The starting design was an antibody Fv directed at an HPt domain-containing protein from Alphaproteobacteria. Structures and binding effects described here were computed, not observed.

Target sequence: MISWRCREDSMMLELQDLVQRLEATGRQILETPTQLDLHRDLLQLIHQISVLARAPDLPLFLRSGAKDIETSAVRVARTLEAPASPDLAEIVREMQASLEALRSAIERGRA

Starting design: VH: EVQLVQSGAEVKKPGESLKISCRGSGYDFTSYWIGWVRQMPGKGLEWMGIIFSLSGSTRYSPSFQGQVTISADKSINTAYLQWSSLKASDTAMYYCARLERIPGTGLSFYAYWGQGTLVTVSS VL: DIQMTQSPSSLSASVGDRVTITCRASQSIRNFLNWYQQKPGKTPKLLIYAASNLQSGVPSRFSGSGSGTDFTLTISSLQPEDFATYYCQQLYSNEGFSFGQGTKVEIK

Numbering runs sequentially along each chain. Binder residues are marked HC (heavy chain) or LC (light chain), and unmarked residues belong to the target.

The Fv sat mainly on two target loops. HC Trp33, HC Ile50, HC Arg59, HC Leu99, LC Asn94 and LC Phe97 gathered around Pro83, while LC Arg30, LC Phe32 and LC Tyr92 met Pro86. At the other loop, HC Pro103 lay against Glu31 through Pro33, and HC Phe52 and HC Leu54 covered nearby Leu36.

## Trial 1: LC N94P

LC Asn94, in CDR-L3, rested against Pro83 and Ala84 and hydrogen-bonded to the Ala84 backbone. With proline there, predicted binding was reduced. No reliable pose emerged. Proline cannot donate a hydrogen bond and restricts the backbone, either of which may have hurt.

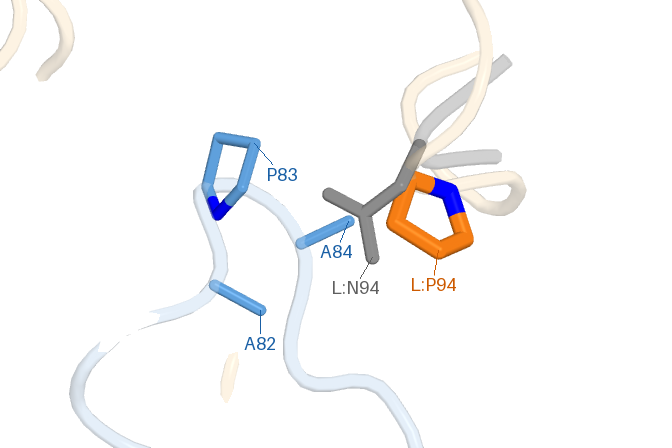
LC N94P beside target Ala82, Pro83 and Ala84, with the old side chain gray, the new one orange and target residues blue. Here and below, any dashes link polar atoms that lie close in one sampled model; the text follows the consensus of the predictions, so the two can differ.

## Trial 2: HC S31G

HC Ser31, in CDR-H1, only grazed Leu36. Glycine left predicted binding essentially unchanged. It brushed Thr34, Gln35 and Leu36, suggesting that the serine hydroxyl had contributed little.

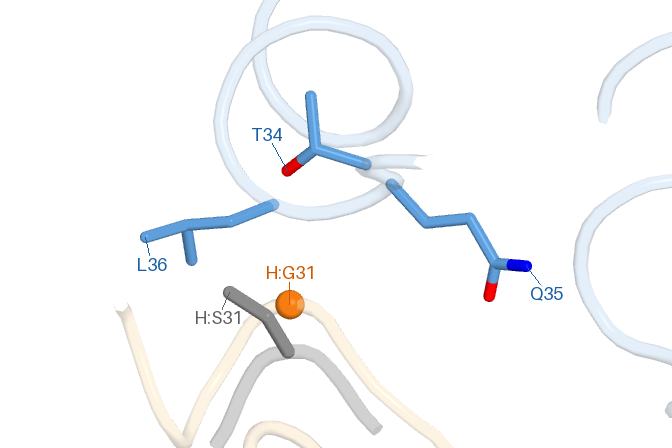
HC S31G with target Thr34, Gln35 and Leu36.

## Trial 3: HC S31N + I102D

HC Ser31 lay at the edge of Leu36, and HC Ile102 in CDR-H3 had no persistent target contact. The variant was expected to be a stronger binder and became the current lead. HC Asn31 still just skimmed Leu36 and HC Asp102 made no lasting contact, so the contacts did not explain the gain.

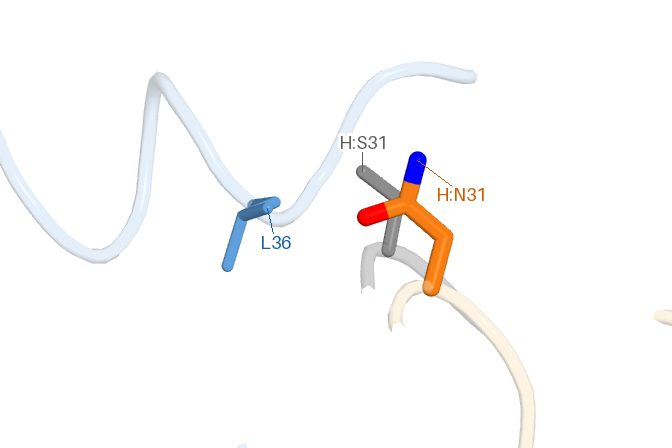
HC S31N with target Leu36.

## Trial 4: HC I50L + L54I

In CDR-H2, HC Ile50 leaned on Pro83 and HC Leu54 on Leu36. The modelled interaction got weaker when each was exchanged for its isomer. Both new residues kept the same partners. Moving a branch point may have loosened the fit, though at which position was unclear.

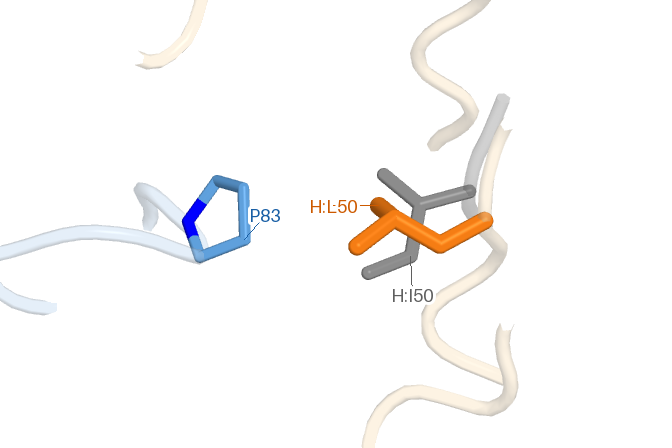
HC I50L with target Pro83.

## Trial 5: HC S108M + LC F97W

In the current lead, HC Ser108 hydrogen-bonded to the Pro83 backbone, and LC Phe97 lay against Pro83 and Ala84. Together the changes were predicted to be severely damaging, and the complex could not be placed with confidence. Both added bulk beside Pro83, and methionine removed a hydroxyl, so crowding or a lost hydrogen bond could have been responsible.

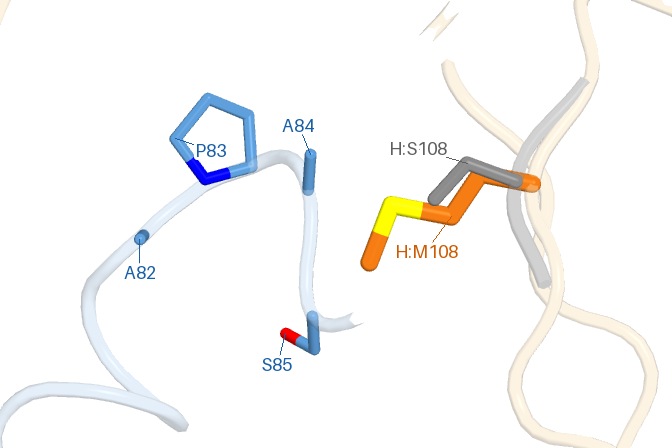
HC S108M overlaid on the earlier design's pose, with target Ala82, Pro83, Ala84 and Ser85.

## Trial 6: HC G106F + LC Y92W

HC Gly106 lightly touched Ser85 and Pro86, while LC Tyr92 sat against Pro86. Predicted binding was much weaker. There was no dependable pose to inspect. The larger rings may not have fitted, or CDR-H3 may have needed glycine's flexibility.

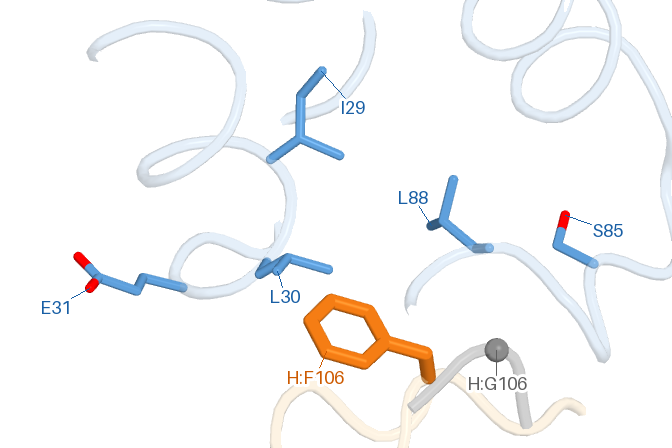
HC G106F overlaid on the earlier design's pose, with target Ile29, Leu30, Glu31, Ser85 and Leu88.

## Trial 7: HC F52N + S57L

Neither CDR-H2 residue held a steady target contact in the current lead, although HC Phe52 had met Leu36 at the start. Predicted binding was improved, and this variant took over as the current lead.

HC Asn52 grazed Leu36 and HC Leu57 grazed Glu81. Elsewhere, HC Asn31 settled against Gln35 and HC Leu54 against Asp37, while HC Arg101 traded a hydrogen bond to Ser85 for one to the Pro33 backbone. HC Pro103 lost its packing on Pro33, as did LC Arg30 on Pro86. The benefit may have come from this resettling of the interface, and could not be assigned to either change alone.

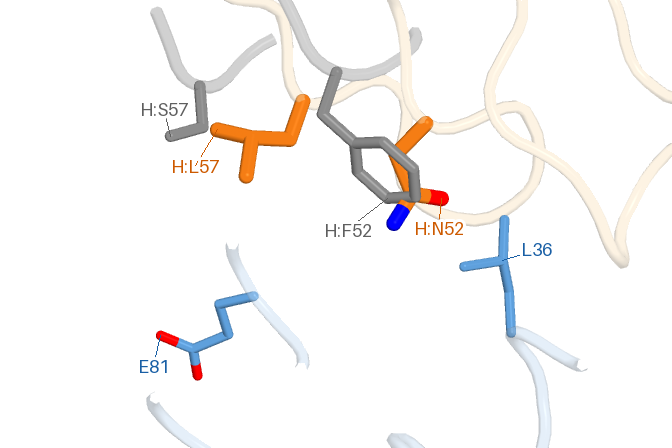
HC F52N + S57L with target Leu36 and Glu81.

## Trial 8: HC L99N

HC Leu99, at the base of CDR-H3, pressed against Pro83. The asparagine variant was expected to be a weaker binder. HC Asn99 made only glancing contact with Thr34 and Pro83, and HC Arg101 switched from the Pro33 backbone back to Ser85. A polar amide was probably a poor substitute for leucine against the nonpolar proline ring.

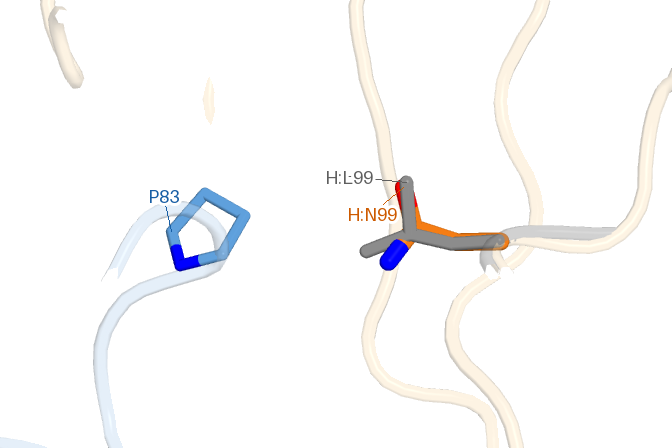
HC L99N with target Pro83.

## Trial 9: HC Y32L + L99I

HC Tyr32 rested on Thr34, and HC Leu99 on Pro83. Predicted binding fell sharply, leaving no trustworthy pose. Both positions stayed hydrophobic, which suggested that shape mattered: one lost a flat ring and the other gained a branch next to the backbone.

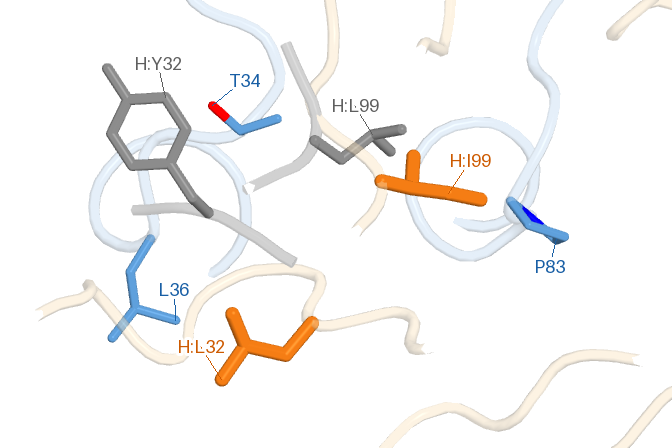
HC Y32L + L99I with target Thr34, Leu36 and Pro83.

## Trial 10: HC T105G + LC F97I

HC Thr105 had no regular target partner, whereas LC Phe97 covered Pro83 and Ala84. The modelled interaction got far weaker. The binding pose was uncertain. Isoleucine may have failed to replace the broad aromatic face, though added flexibility in CDR-H3 was also a possible cause.

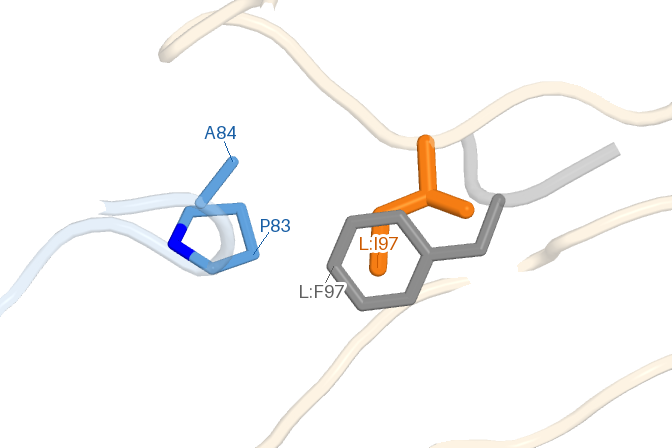
LC F97I with target Pro83 and Ala84.

## Trial 11: HC I50Y

HC Ile50 formed part of the surface around Pro83. Tyrosine there was predicted to be damaging. It still met Pro83, but HC Arg59 no longer did, and HC Gly104 lost its backbone hydrogen bond with Leu30. HC Trp33 gained a bond to the Glu81 backbone, HC Leu54 moved from Asp37 to Arg40, and HC Lys74 came close to the similarly charged Arg40. The larger ring seemed to have nudged the binder into a less favorable position.

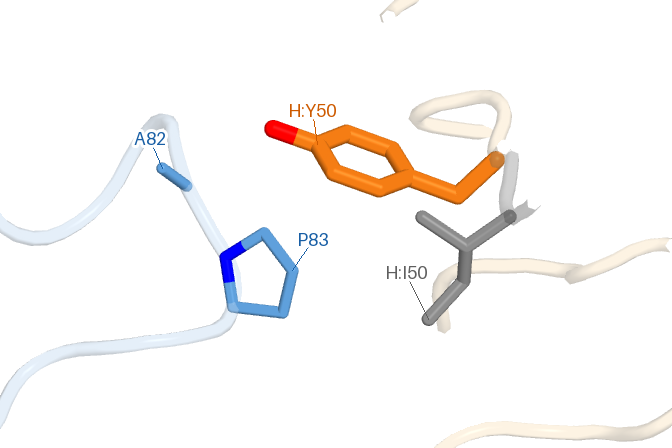
HC I50Y with target Ala82 and Pro83.

## Trial 12: HC N31S

HC Asn31 lay against Gln35 in the current lead. On returning to the original serine, predicted binding was weaker. HC Ser31 still reached Gln35, but HC Ser108 lost its hydrogen bond to the Pro83 backbone, while LC Arg30 regained its packing on Pro86. This isolated a benefit of asparagine in this background, perhaps because its longer amide side chain helped seat the binder.

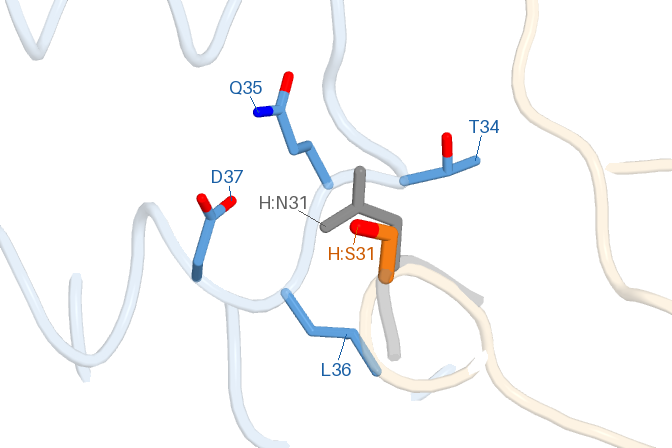
HC N31S with target Thr34, Gln35, Leu36 and Asp37.

## Trial 13: HC L99V

This change shortened HC Leu99, which contacted Pro83. Predicted binding was greatly reduced, and no convincing pose was found. Valine, like isoleucine, branches next to the backbone. Asparagine branches farther out, as leucine does, and had cost less. The position therefore appeared to need leucine's shape as well as its hydrophobicity.

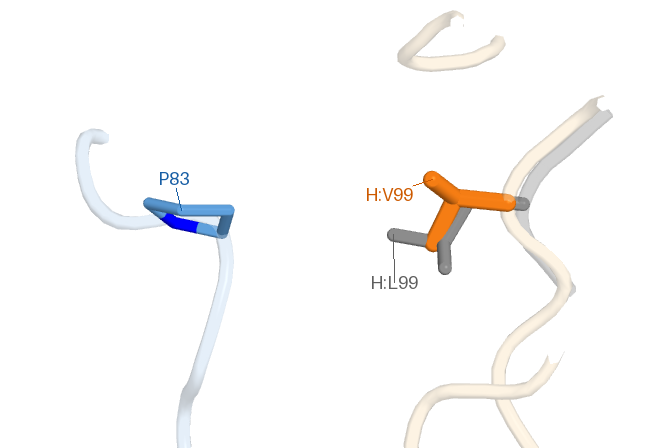
HC L99V with target Pro83.

## Trial 14: HC Y32S + L57Y

HC Tyr32 sat against Thr34, and HC Leu57 just reached Glu81. This variant was expected to be a far weaker binder. Its placement on the target was unresolved. Removing the ring at HC position 32 had again accompanied a large loss, but the extra bulk at HC position 57 could also have contributed.

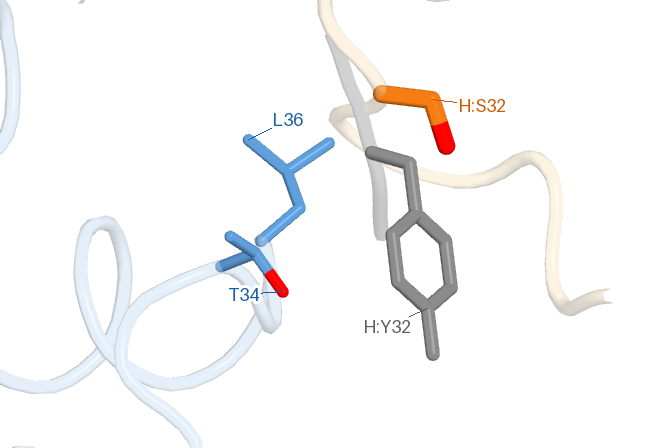
HC Y32S with target Thr34 and Leu36.

## Trial 15: HC Y32F

This change removed only the hydroxyl from HC Tyr32, the neighbor of Thr34. It was predicted to be tolerated, with no clear gain, and the current lead was kept. HC Phe32 preserved the contact with Thr34, suggesting that the ring did the useful work.

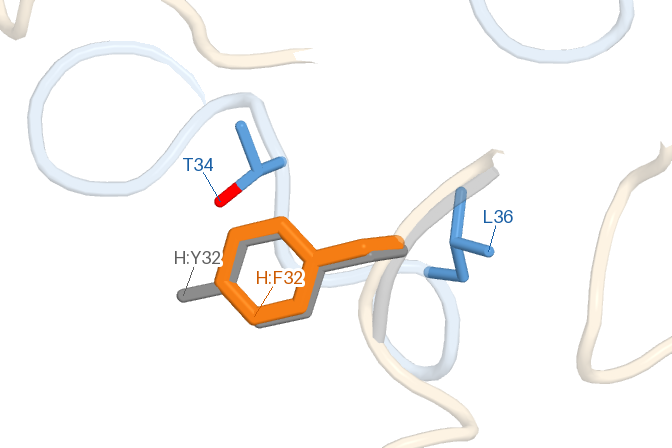
HC Y32F with target Thr34 and Leu36.

## Trial 16: HC L54R + LC N94D

HC Leu54 contacted Leu36 and Asp37. LC Asn94 lay against Pro83 and Ala84, hydrogen-bonding to the latter's backbone. The modelled interaction got weaker.

Both replacements kept their packing partners, but HC Arg54 brought a positive charge near Arg40, and LC Asp94 lacked the hydrogen bond. HC Arg101 also lost its bonds to the Pro33 and Pro83 backbones. New bonds from HC Arg101 to Ser85 and HC Asn31 to the Asp37 backbone apparently did not compensate. Charge repulsion and the loss of an amide donor were both plausible causes.

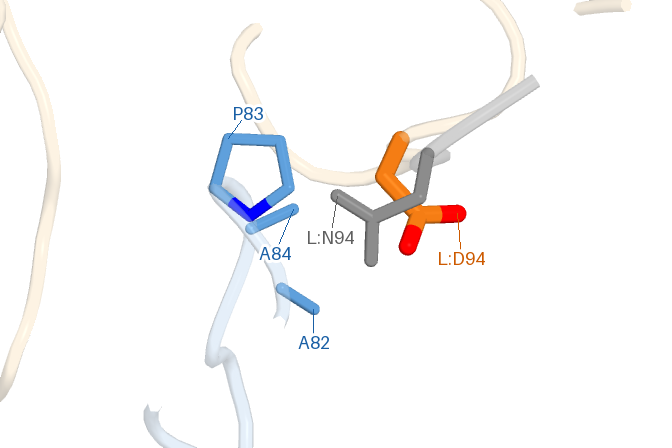
LC N94D with target Ala82, Pro83 and Ala84.

## Trial 17: HC R101D

HC Arg101 spanned both target loops, hydrogen-bonding to the backbones of Pro33, Ala82 and Pro83 and lying against Pro33, Thr34 and Pro83. Aspartate was predicted to be advantageous, and the variant became the current lead.

HC Asp101 nestled against Thr32, Pro33 and Thr34, hydrogen-bonding to both the backbone and side chain of Thr34. HC Asn31 shifted its packing from Gln35 to Asp37 and bonded to that backbone, HC Tyr32 moved from Thr34 to Gln35, and HC Leu54 left Asp37. A short carboxylate can accept hydrogen bonds from a backbone NH and a threonine hydroxyl, which probably anchored this loop better than the long, flexible arginine had.

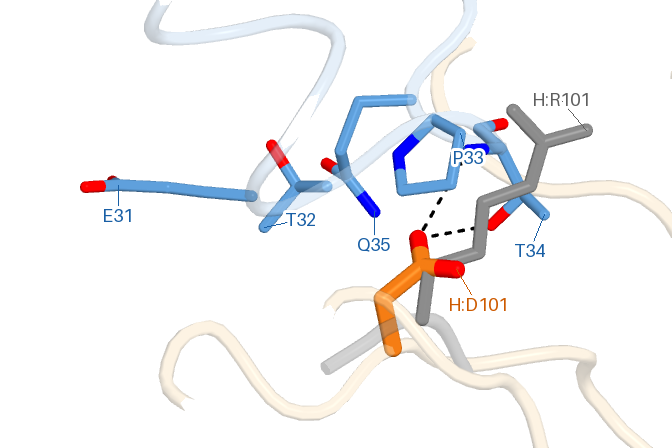
HC R101D with target Glu31, Thr32, Pro33, Thr34 and Gln35, the old binder overlaid on the new pose.

## What the target wanted

The best design overall came from trial 17 and carried HC S31N + F52N + S57L + R101D + I102D. Its predicted binding was much stronger than that of the starting design, with moderate confidence in the modelled interface.

Final design: VH: EVQLVQSGAEVKKPGESLKISCRGSGYDFTNYWIGWVRQMPGKGLEWMGIINSLSGLTRYSPSFQGQVTISADKSINTAYLQWSSLKASDTAMYYCARLEDDPGTGLSFYAYWGQGTLVTVSS VL: DIQMTQSPSSLSASVGDRVTITCRASQSIRNFLNWYQQKPGKTPKLLIYAASNLQSGVPSRFSGSGSGTDFTLTISSLQPEDFATYYCQQLYSNEGFSFGQGTKVEIK

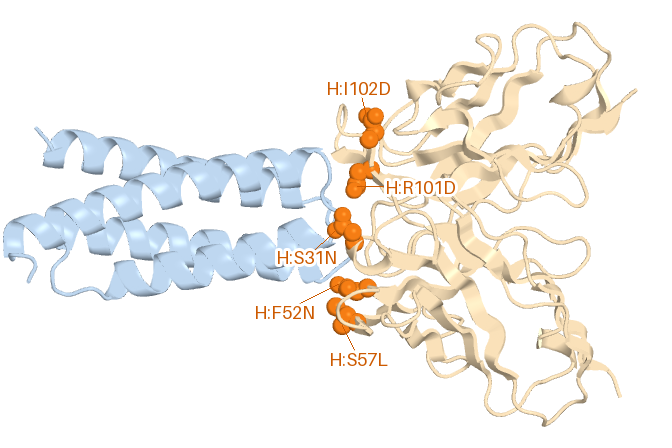
The whole final complex, with the target pale blue, the binder pale orange and side chains that differ from the start as orange spheres.

Along Thr32 to Asp37, the predictions favored short polar side chains. HC Asp101 bonded to Thr34, and HC Asn31 bonded to Gln35 and the backbones of Leu36 and Asp37. Beside them, tyrosine or phenylalanine served at HC position 32, while HC Asn52 and HC Leu54 covered Leu36. HC Asn52, HC Leu57 and HC Asp102 each arrived in a paired change, so their individual value remained unknown.

Around Pro83 to Pro86, the predictions favored keeping the original, largely nonpolar surface. HC Ile50 and LC Phe97 met Pro83, LC Asn94 met Ala82 and Ala84, and LC Arg30, LC Phe32 and LC Tyr92 enclosed Pro86. HC Trp33 bridged the two loops. Leucine was preferred to every alternative tried at HC position 99, where it finally rested on Thr34.

The clearest things to avoid were valine or asparagine at HC position 99, tyrosine at HC position 50 and proline at LC position 94. Paired changes also argued, less directly, against added bulk near Pro83 and Pro86, removing the rings of HC Tyr32 or LC Phe97, and placing positive charge near the target's Arg40.